# Mutating a minibinder against CRISPR-associated endonuclease Cas2

The target is CRISPR-associated endonuclease Cas2 from the Terrabacteria group.

Target sequence: MGRRRYVVCYDIASPVRWRQVYKIMQGHGEWIQLSVFLCDLDDVERVRLQDLLDAQIHHREDSVCFADLGAVGSRGASSVEFMGRSRGMPQSGPVIF

Starting minibinder sequence: MLTEKEKIEKAFEVSKKVKKKLKENNGDYELTEEEAKIFIGAGGGRALAKVILENFPLTEEEKEYYEALYDKFQ

The two are predicted to dock like this:
Amino acid sequence: MGRRRYVVCYDIASPVRWRQVYKIMQGHGEWIQLSVFLCDLDDVERVRLQDLLDAQIHHREDSVCFADLGAVGSRGASSVEFMGRSRGMPQSGPVIF
Amino acid sequence: MLTEKEKIEKAFEVSKKVKKKLKENNGDYELTEEEAKIFIGAGGGRALAKVILENFPLTEEEKEYYEALYDKFQ
């Protein structure tokens, strides 16, 4: 089962919720900077992470953005997905590695 | 009062210090209250764009895209 590379950025309004999200992310990937993690996940792991974050965030105040960088070990196309409050992302963008 | 862009720039500088502490502690470092406060104010699509621009090799088209994204969220 192939793993895909995600950059996950979160914007959490509550300090308590922020720390809880930070803890969740530490179990799924490597912190890059700010509120941003790099995660290499297969489909099951990605769904589990999304379920954990969905249960933790406030859907009206918080947001989580997943930028899919493609299959691990390749330079694939990318797309960006939001959970929670939408931030208005471009439809298609340059590929990121 | 700092703009959103200025908050992200400040948070980026603090992130460099935290990365150094993580390396020195073999990944076993807990954020201070002050560090966490700085990162709480610096999230969202602008933060995503900044981190991608600073940490990943990009084509010229990709660079222009993320630079535009970063500037759009003034």

All structures and outcomes here are computed predictions, with no binding measurements behind them.

## 1. Mutant S15->I/L31->Y/L69->I

Due to S15->I/L31->Y/L69->I, the predicted interaction is undermined. In the starting binder, S15 hydrogen-bonds to the backbone of target L34, L31 rests against target W18 and Y22, and L69 meets target M89 and P90. Isoleucine lacks the serine hydroxyl, which may matter, but the mutant cannot be placed reliably on the target. The starting design remains the parent sequence.

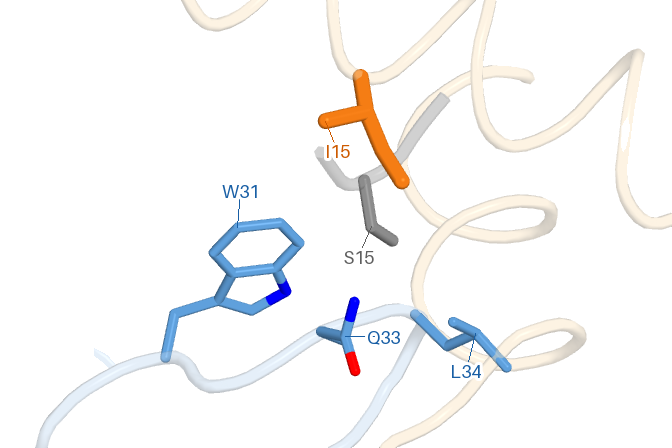
S15->I overlaid on the parent pose near target W31, Q33 and L34, with the old side chain gray, the new one orange and target residues blue. Each close-up shows one of several predicted models, with close polar atoms joined by dashes; the text counts only contacts that most of the models share.

## 2. Mutant K19->Q/F39->W/I52->V

From what the model says, K19->Q/F39->W/I52->V likely diminishes binding. In the parent, binder F39 sits among target W18, W31 and L34, and binder K19 hydrogen-bonds to the backbone of target I32. Binder I52 has no stable target contact. A larger indole might crowd the phenylalanine site, though the mutant's placement is too uncertain to confirm this.

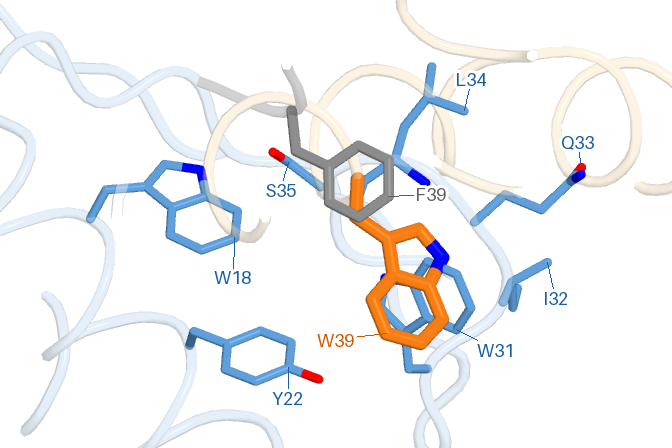
F39->W overlaid on the parent pose among target W18, W31, L34 and S35.

## 3. Mutant F12->N/N55->S/F56->M/Y65->H

For the F12->N/N55->S/F56->M/Y65->H mutant, predicted binding to the target deteriorates. The parent's F56 covers target V7, I32, L38, L69 and F97, while its N55 hydrogen-bonds to target Q33. Its F12 lies against target Q33 and L34, and its Y65 against target G93 and P94. With all these altered and no dependable complex emerging, no single mutation can be blamed.

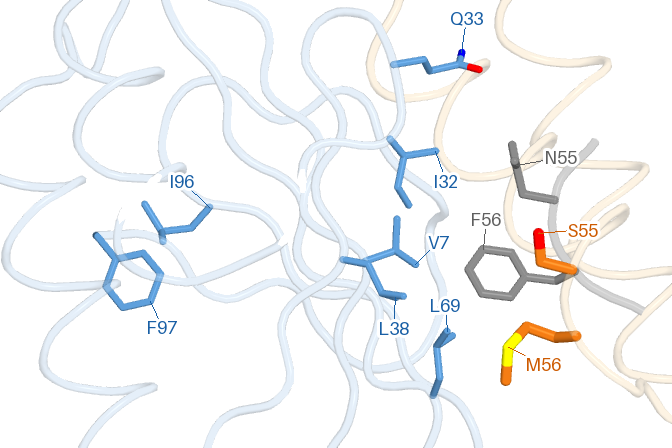
F56->M and N55->S with target V7, I32, Q33, L38 and L69.

## 4. Mutant I40->A/G45->L/E61->K/Y65->F

In a word, the prediction for I40->A/G45->L/E61->K/Y65->F is better. In binder helix 3, L45 reaches target C65 and F82, where glycine offers no side chain. In helix 4, binder position 65 trades target G93 and P94 for V80 and V95, while binder position 61 lets go of target P94. Binder A40 still meets target W18.

Covering more nonpolar surface plausibly explains the gain, although no mutation is isolated. This mutant becomes the parent sequence.

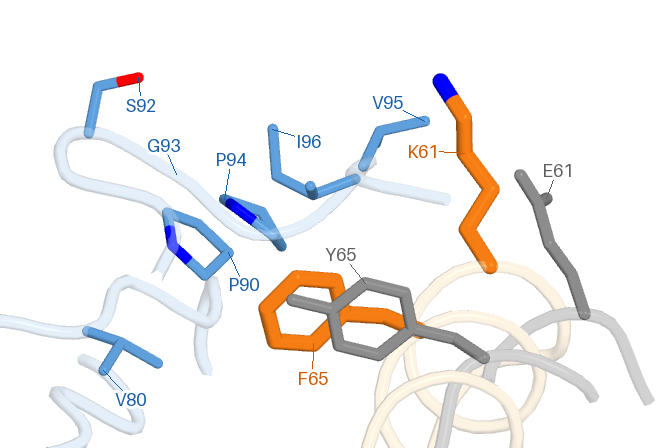
Y65->F and E61->K with target V80, G93, P94 and V95.

## 5. Mutant F39->W/F56->K/A68->F

There is reason to expect that F39->W/F56->K/A68->F makes binding much weaker. Lysine puts a charge where binder F56 covers hydrophobic target V7, I32, L38 and L69, which is probably costly. Binder F39 again grows, as does binder A68, which only grazes target F97 in the parent. No reliable arrangement is found to separate these effects.

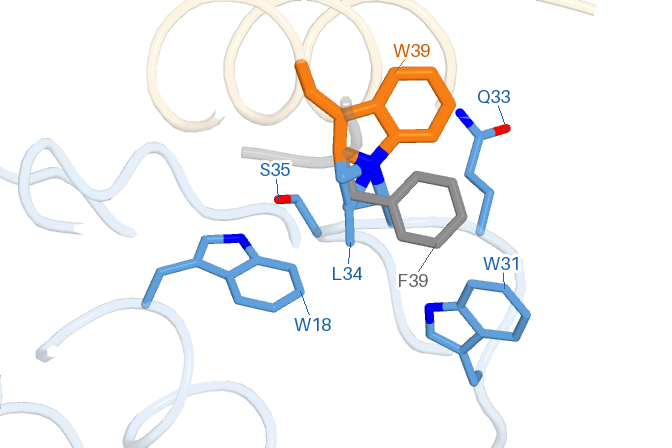
F39->W with target W18, W31, Q33, L34 and S35.

## 6. Mutant A36->E/E62->Q/F73->E

Due to A36->E/E62->Q/F73->E, the modelled interaction is reinforced. Binder E36, in helix 2, keeps alanine's contact with target W18 and adds a salt bridge to target R19. Binder Q62 hydrogen-bonds to the backbone of target V80, replacing glutamate's bond to target S78. Binder position 73 has no lasting target contact either way.

The binder shifts, and the backbones of its L31 and T32 lose their hydrogen bonds to target R19. The new charge pair may help compensate. All three mutations are carried forward.

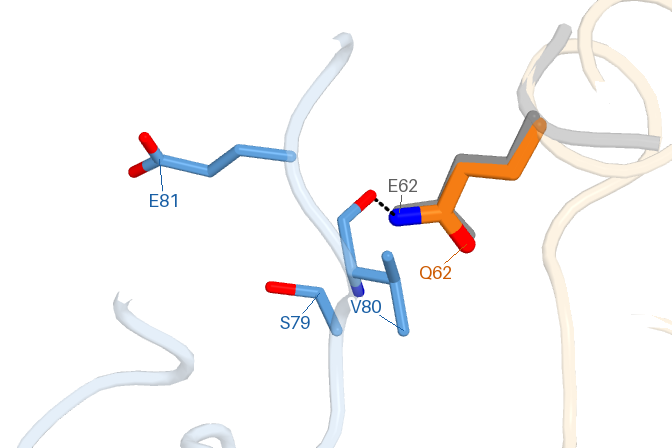
E62->Q near target S79, V80 and E81, with the previous binder overlaid on the new pose.

## 7. Mutant E4->Q/G44->S

From what the model says, E4->Q/G44->S likely enhances binding. The mutated residues' contacts do not explain why: binder position 4 has no consistent partner, and binder loop position 44 goes from brushing target D11 to brushing target C9. The effect may be indirect, since the binder resettles with its A42, L45 and L48 gaining contact with target L34, C65 and V7, respectively. This is the new parent sequence.

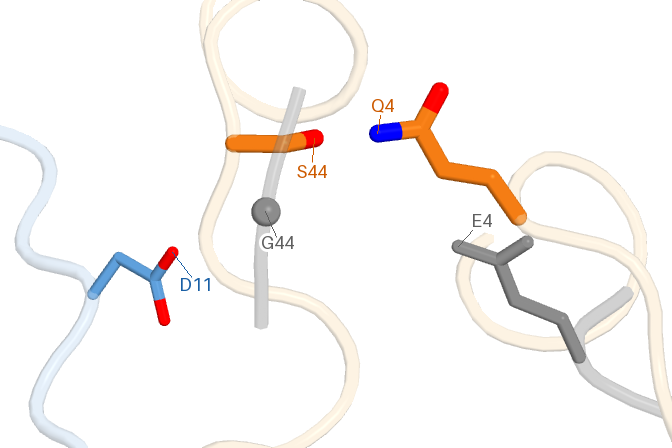
G44->S and E4->Q, shown with target D11.

## 8. Mutant L45->G/K72->Y/Q74->K

For the L45->G/K72->Y/Q74->K mutant, predicted binding deteriorates sharply. Removing the side chain of binder L45 gives up contact with target C65, F82 and I96. Binder Y72 newly lies against target G88, M89 and P90, while binder position 74 loses a faint contact with target F97. The tyrosine's added surface seems unable to replace the leucine's hydrophobic contacts, though neither mutation is tested alone.

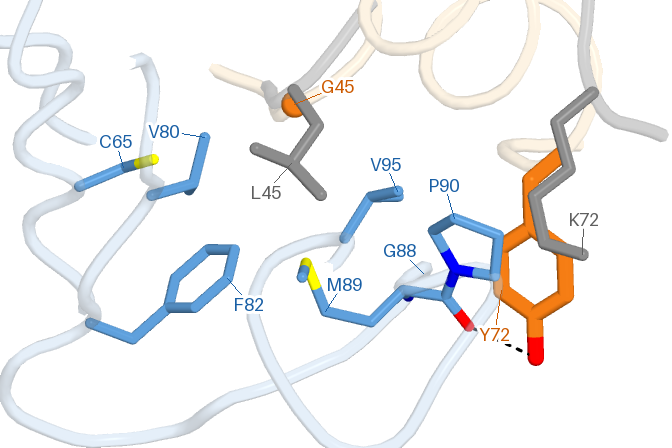
K72->Y and L45->G with target C65, F82, G88, M89 and P90.

## 9. Mutant F39->R/I52->L

Summed up briefly, F39->R/I52->L is predicted to be far worse. Arginine brings a charge to the site where binder F39 nestles among target W18, W31 and L34. Leucine changes the branching of binder I52, which now touches target V7 and L69. No trustworthy complex results, so a poorer fit at either site remains an inference.

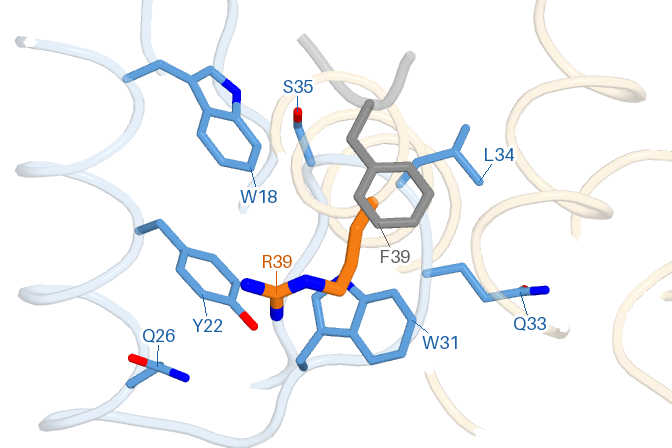
F39->R overlaid on the parent pose near target W18, Y22, W31 and L34.

## 10. Mutant S15->A/K19->L/A49->G/K72->Y

There is reason to expect that S15->A/K19->L/A49->G/K72->Y makes binding much weaker. From binder helix 1, S15 and K19 hydrogen-bond to the target backbone at L34 and I32, respectively. Neither replacement side chain can do so. Binder A49 and K72 lack stable target contacts, but glycine could loosen helix 3. These explanations are tentative because the mutant's position is unresolved.

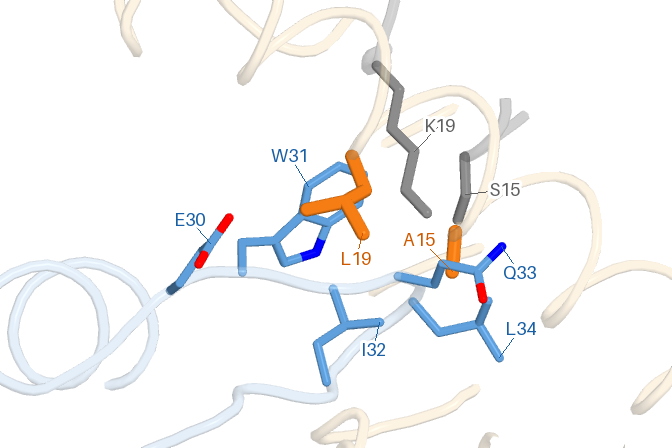
K19->L and S15->A overlaid on the parent pose along target W31, I32, Q33 and L34.

## 11. Mutant F39->L/L45->G/V51->A/E73->F

Due to F39->L/L45->G/V51->A/E73->F, the predicted interaction is severely undermined. Binder F39 and L45 both shrink, as does binder V51, which rests on target I32 and V36 in the parent. Binder E73 has no steady partner to lose. The model cannot settle on a placement, plausibly because too much hydrophobic bulk leaves the interface at once.

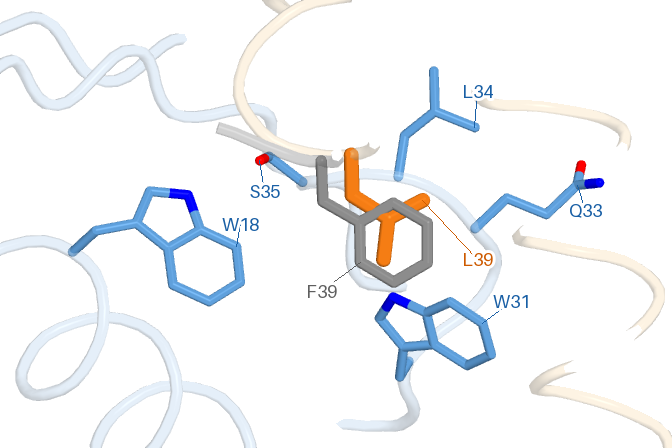
F39->L overlaid on the parent pose among target W18, W31 and L34.

## 12. Mutant E36->K/L45->K

From what the model says, E36->K/L45->K likely diminishes binding greatly. Binder K36 would face target R19 with a like charge in place of a salt bridge. Binder K45 would bring a charge to the nonpolar patch of target C65, F82 and I96. Either could account for the result, and there is no credible complex to distinguish them.

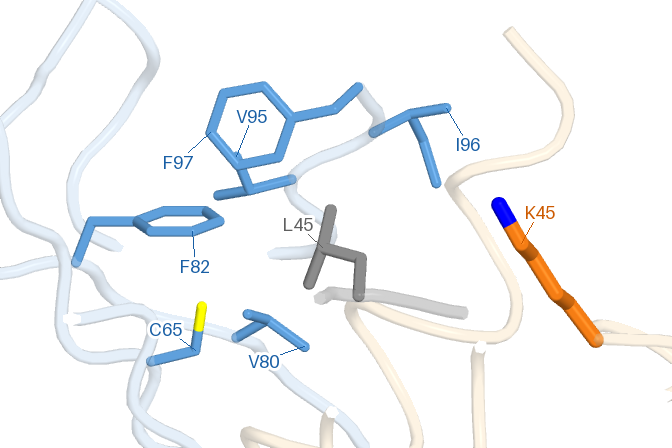
L45->K overlaid on the parent pose near target C65, F82 and I96.

## 13. Mutant L31->V/N55->Q/F65->W

For the L31->V/N55->Q/F65->W mutant, computed binding deteriorates steeply. In the parent binder, L31 meets target W18 and Y22, N55 hydrogen-bonds to target Q33, and F65 lies on target S78 and V80. Each mutation keeps the general chemistry but changes size, suggesting that fit matters at one or more of these sites. The new contacts cannot be assigned reliably.

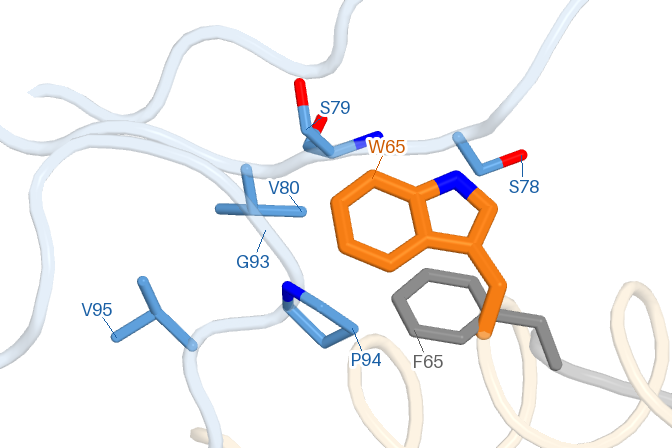
F65->W overlaid on the parent pose near target S78, V80, P94 and V95.

## 14. Mutant A47->K/L48->E

In short, the prediction for A47->K/L48->E is far worse. Binder L48, in helix 3, lies on target strand residues V7, C9 and A67, while binder A47 just brushes target L34. A glutamate buried against those strands would shed water without gaining a charged partner, and lysine needs much more room than alanine. Both may contribute to the lack of a convincing complex.

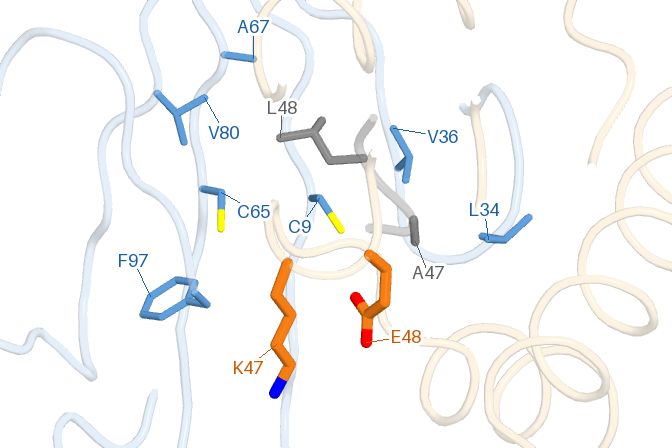
L48->E and A47->K overlaid on the parent pose near target C9, L34, V36 and A67.

## 15. Mutant F39->L/F65->Y/Y66->F/Q74->K

There is reason to expect that F39->L/F65->Y/Y66->F/Q74->K makes binding much weaker. Binder L39 keeps target W18 and L34 but loses target W31 and the backbone hydrogen bond to target S35, suggesting that leucine fills this site less well.

Contacts in binder helix 4 also change: position 65 exchanges target S78 for M89, and position 66 moves from target L69 and S78 to C65 and A67. Binder K74 has no stable partner, and binder A11 and A42 lose target L34, so the cost may be widely spread.

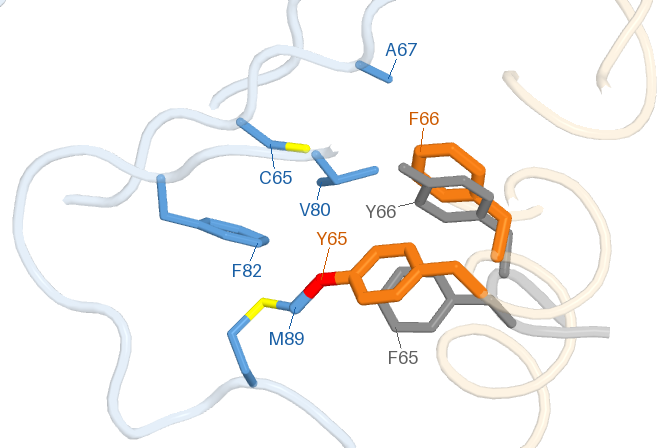
F65->Y and Y66->F near target C65, A67, V80 and M89, with the parent overlaid on the mutant's pose.

## 16. Mutant F12->K/K50->M

Due to F12->K/K50->M, the predicted interaction is greatly reinforced. Binder F12 rests against target Q33 and L34, whereas K12 only skims them. Binder M50 lightly touches the same pair, where K50 has no consistent contact.

These light contacts do not explain so large a gain. Closer seating of helix 3 may contribute, as binder L48 gains target C65 and binder V51 gains target Q33. Both mutations enter the parent sequence.

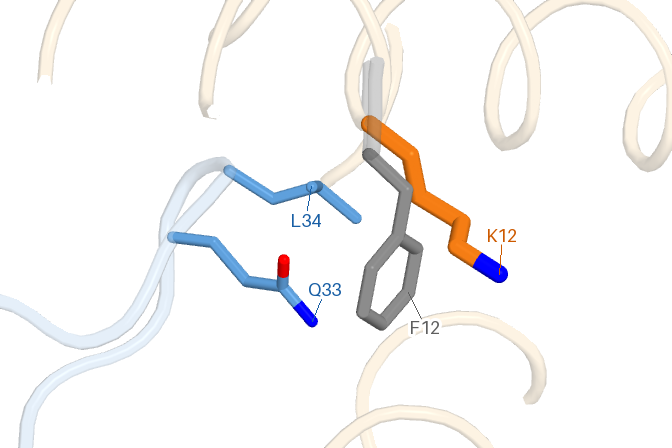
F12->K beside target Q33 and L34.

## 17. Mutant L22->E/G43->I

From what the model says, L22->E/G43->I likely diminishes binding by a wide margin. Binder L22 leans on target W31, and the backbone of binder G43 hydrogen-bonds to target R87. Glutamate is probably a poor cover for the indole, and isoleucine may strain a loop that suits glycine. With the mutant's placement uncertain, neither cause is established. The parent sequence stands.

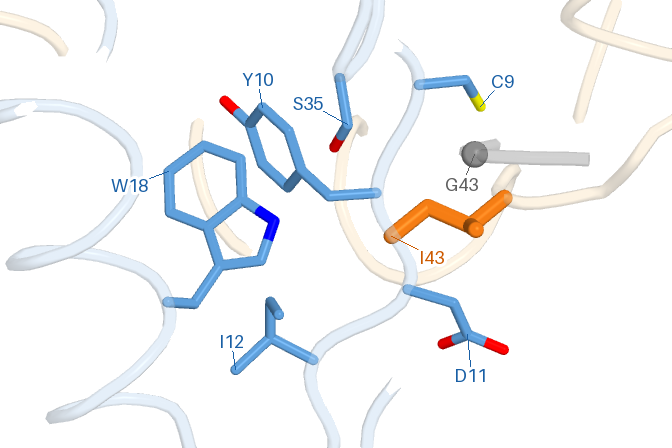
G43->I with target C9, Y10, D11, W18 and S35.

## What this target wants from a binder

The best design is mutant 16, predicted to be far better than the start. It carries E4->Q/F12->K/A36->E/I40->A/G44->S/G45->L/K50->M/E61->K/E62->Q/Y65->F/F73->E, and its interface is modelled with confidence.

Final sequence: MLTQKEKIEKAKEVSKKVKKKLKENNGDYELTEEEEKIFAGAGSLRALAMVILENFPLTEKQKEFYEALYDKEQ

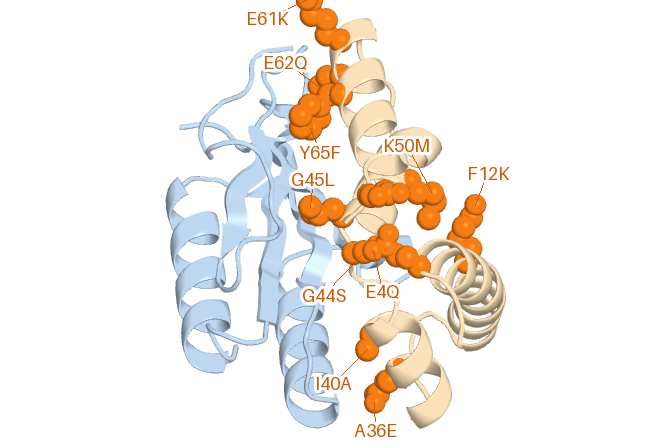
The whole final complex, with the target pale blue, the binder pale orange and side chains that differ from the start as orange spheres.

The predictions favor hydrophobic side chains across the target's strands. Binder L45 covers target C65 and F82, binder L48 covers target V7, C9, C65 and A67, and binder V51, I52 and F56 extend the patch over target V7, I32, V36 and L38. Phenylalanine is favored at binder position 39, among target W18, W31 and L34, and at binder position 65, beside target V80. Binder L22 and L31 supply nonpolar cover for the target's aromatic rings.

Around this core, the predictions favor specific polar partners: binder S15 and K19 for the target backbone at L34 and I32, and an acidic binder residue at 36 for target R19. They also favor keeping binder G43 near target R87, and pairing binder K12 with M50, although that pair's direct contacts are slight.

They disfavor charges at binder positions 22, 45, 48 and 56, lysine at 36, glycine at 45, and tryptophan, leucine or arginine at 39. Because every mutant combines mutations, each preference is inferred from grouped changes and their modelled contacts.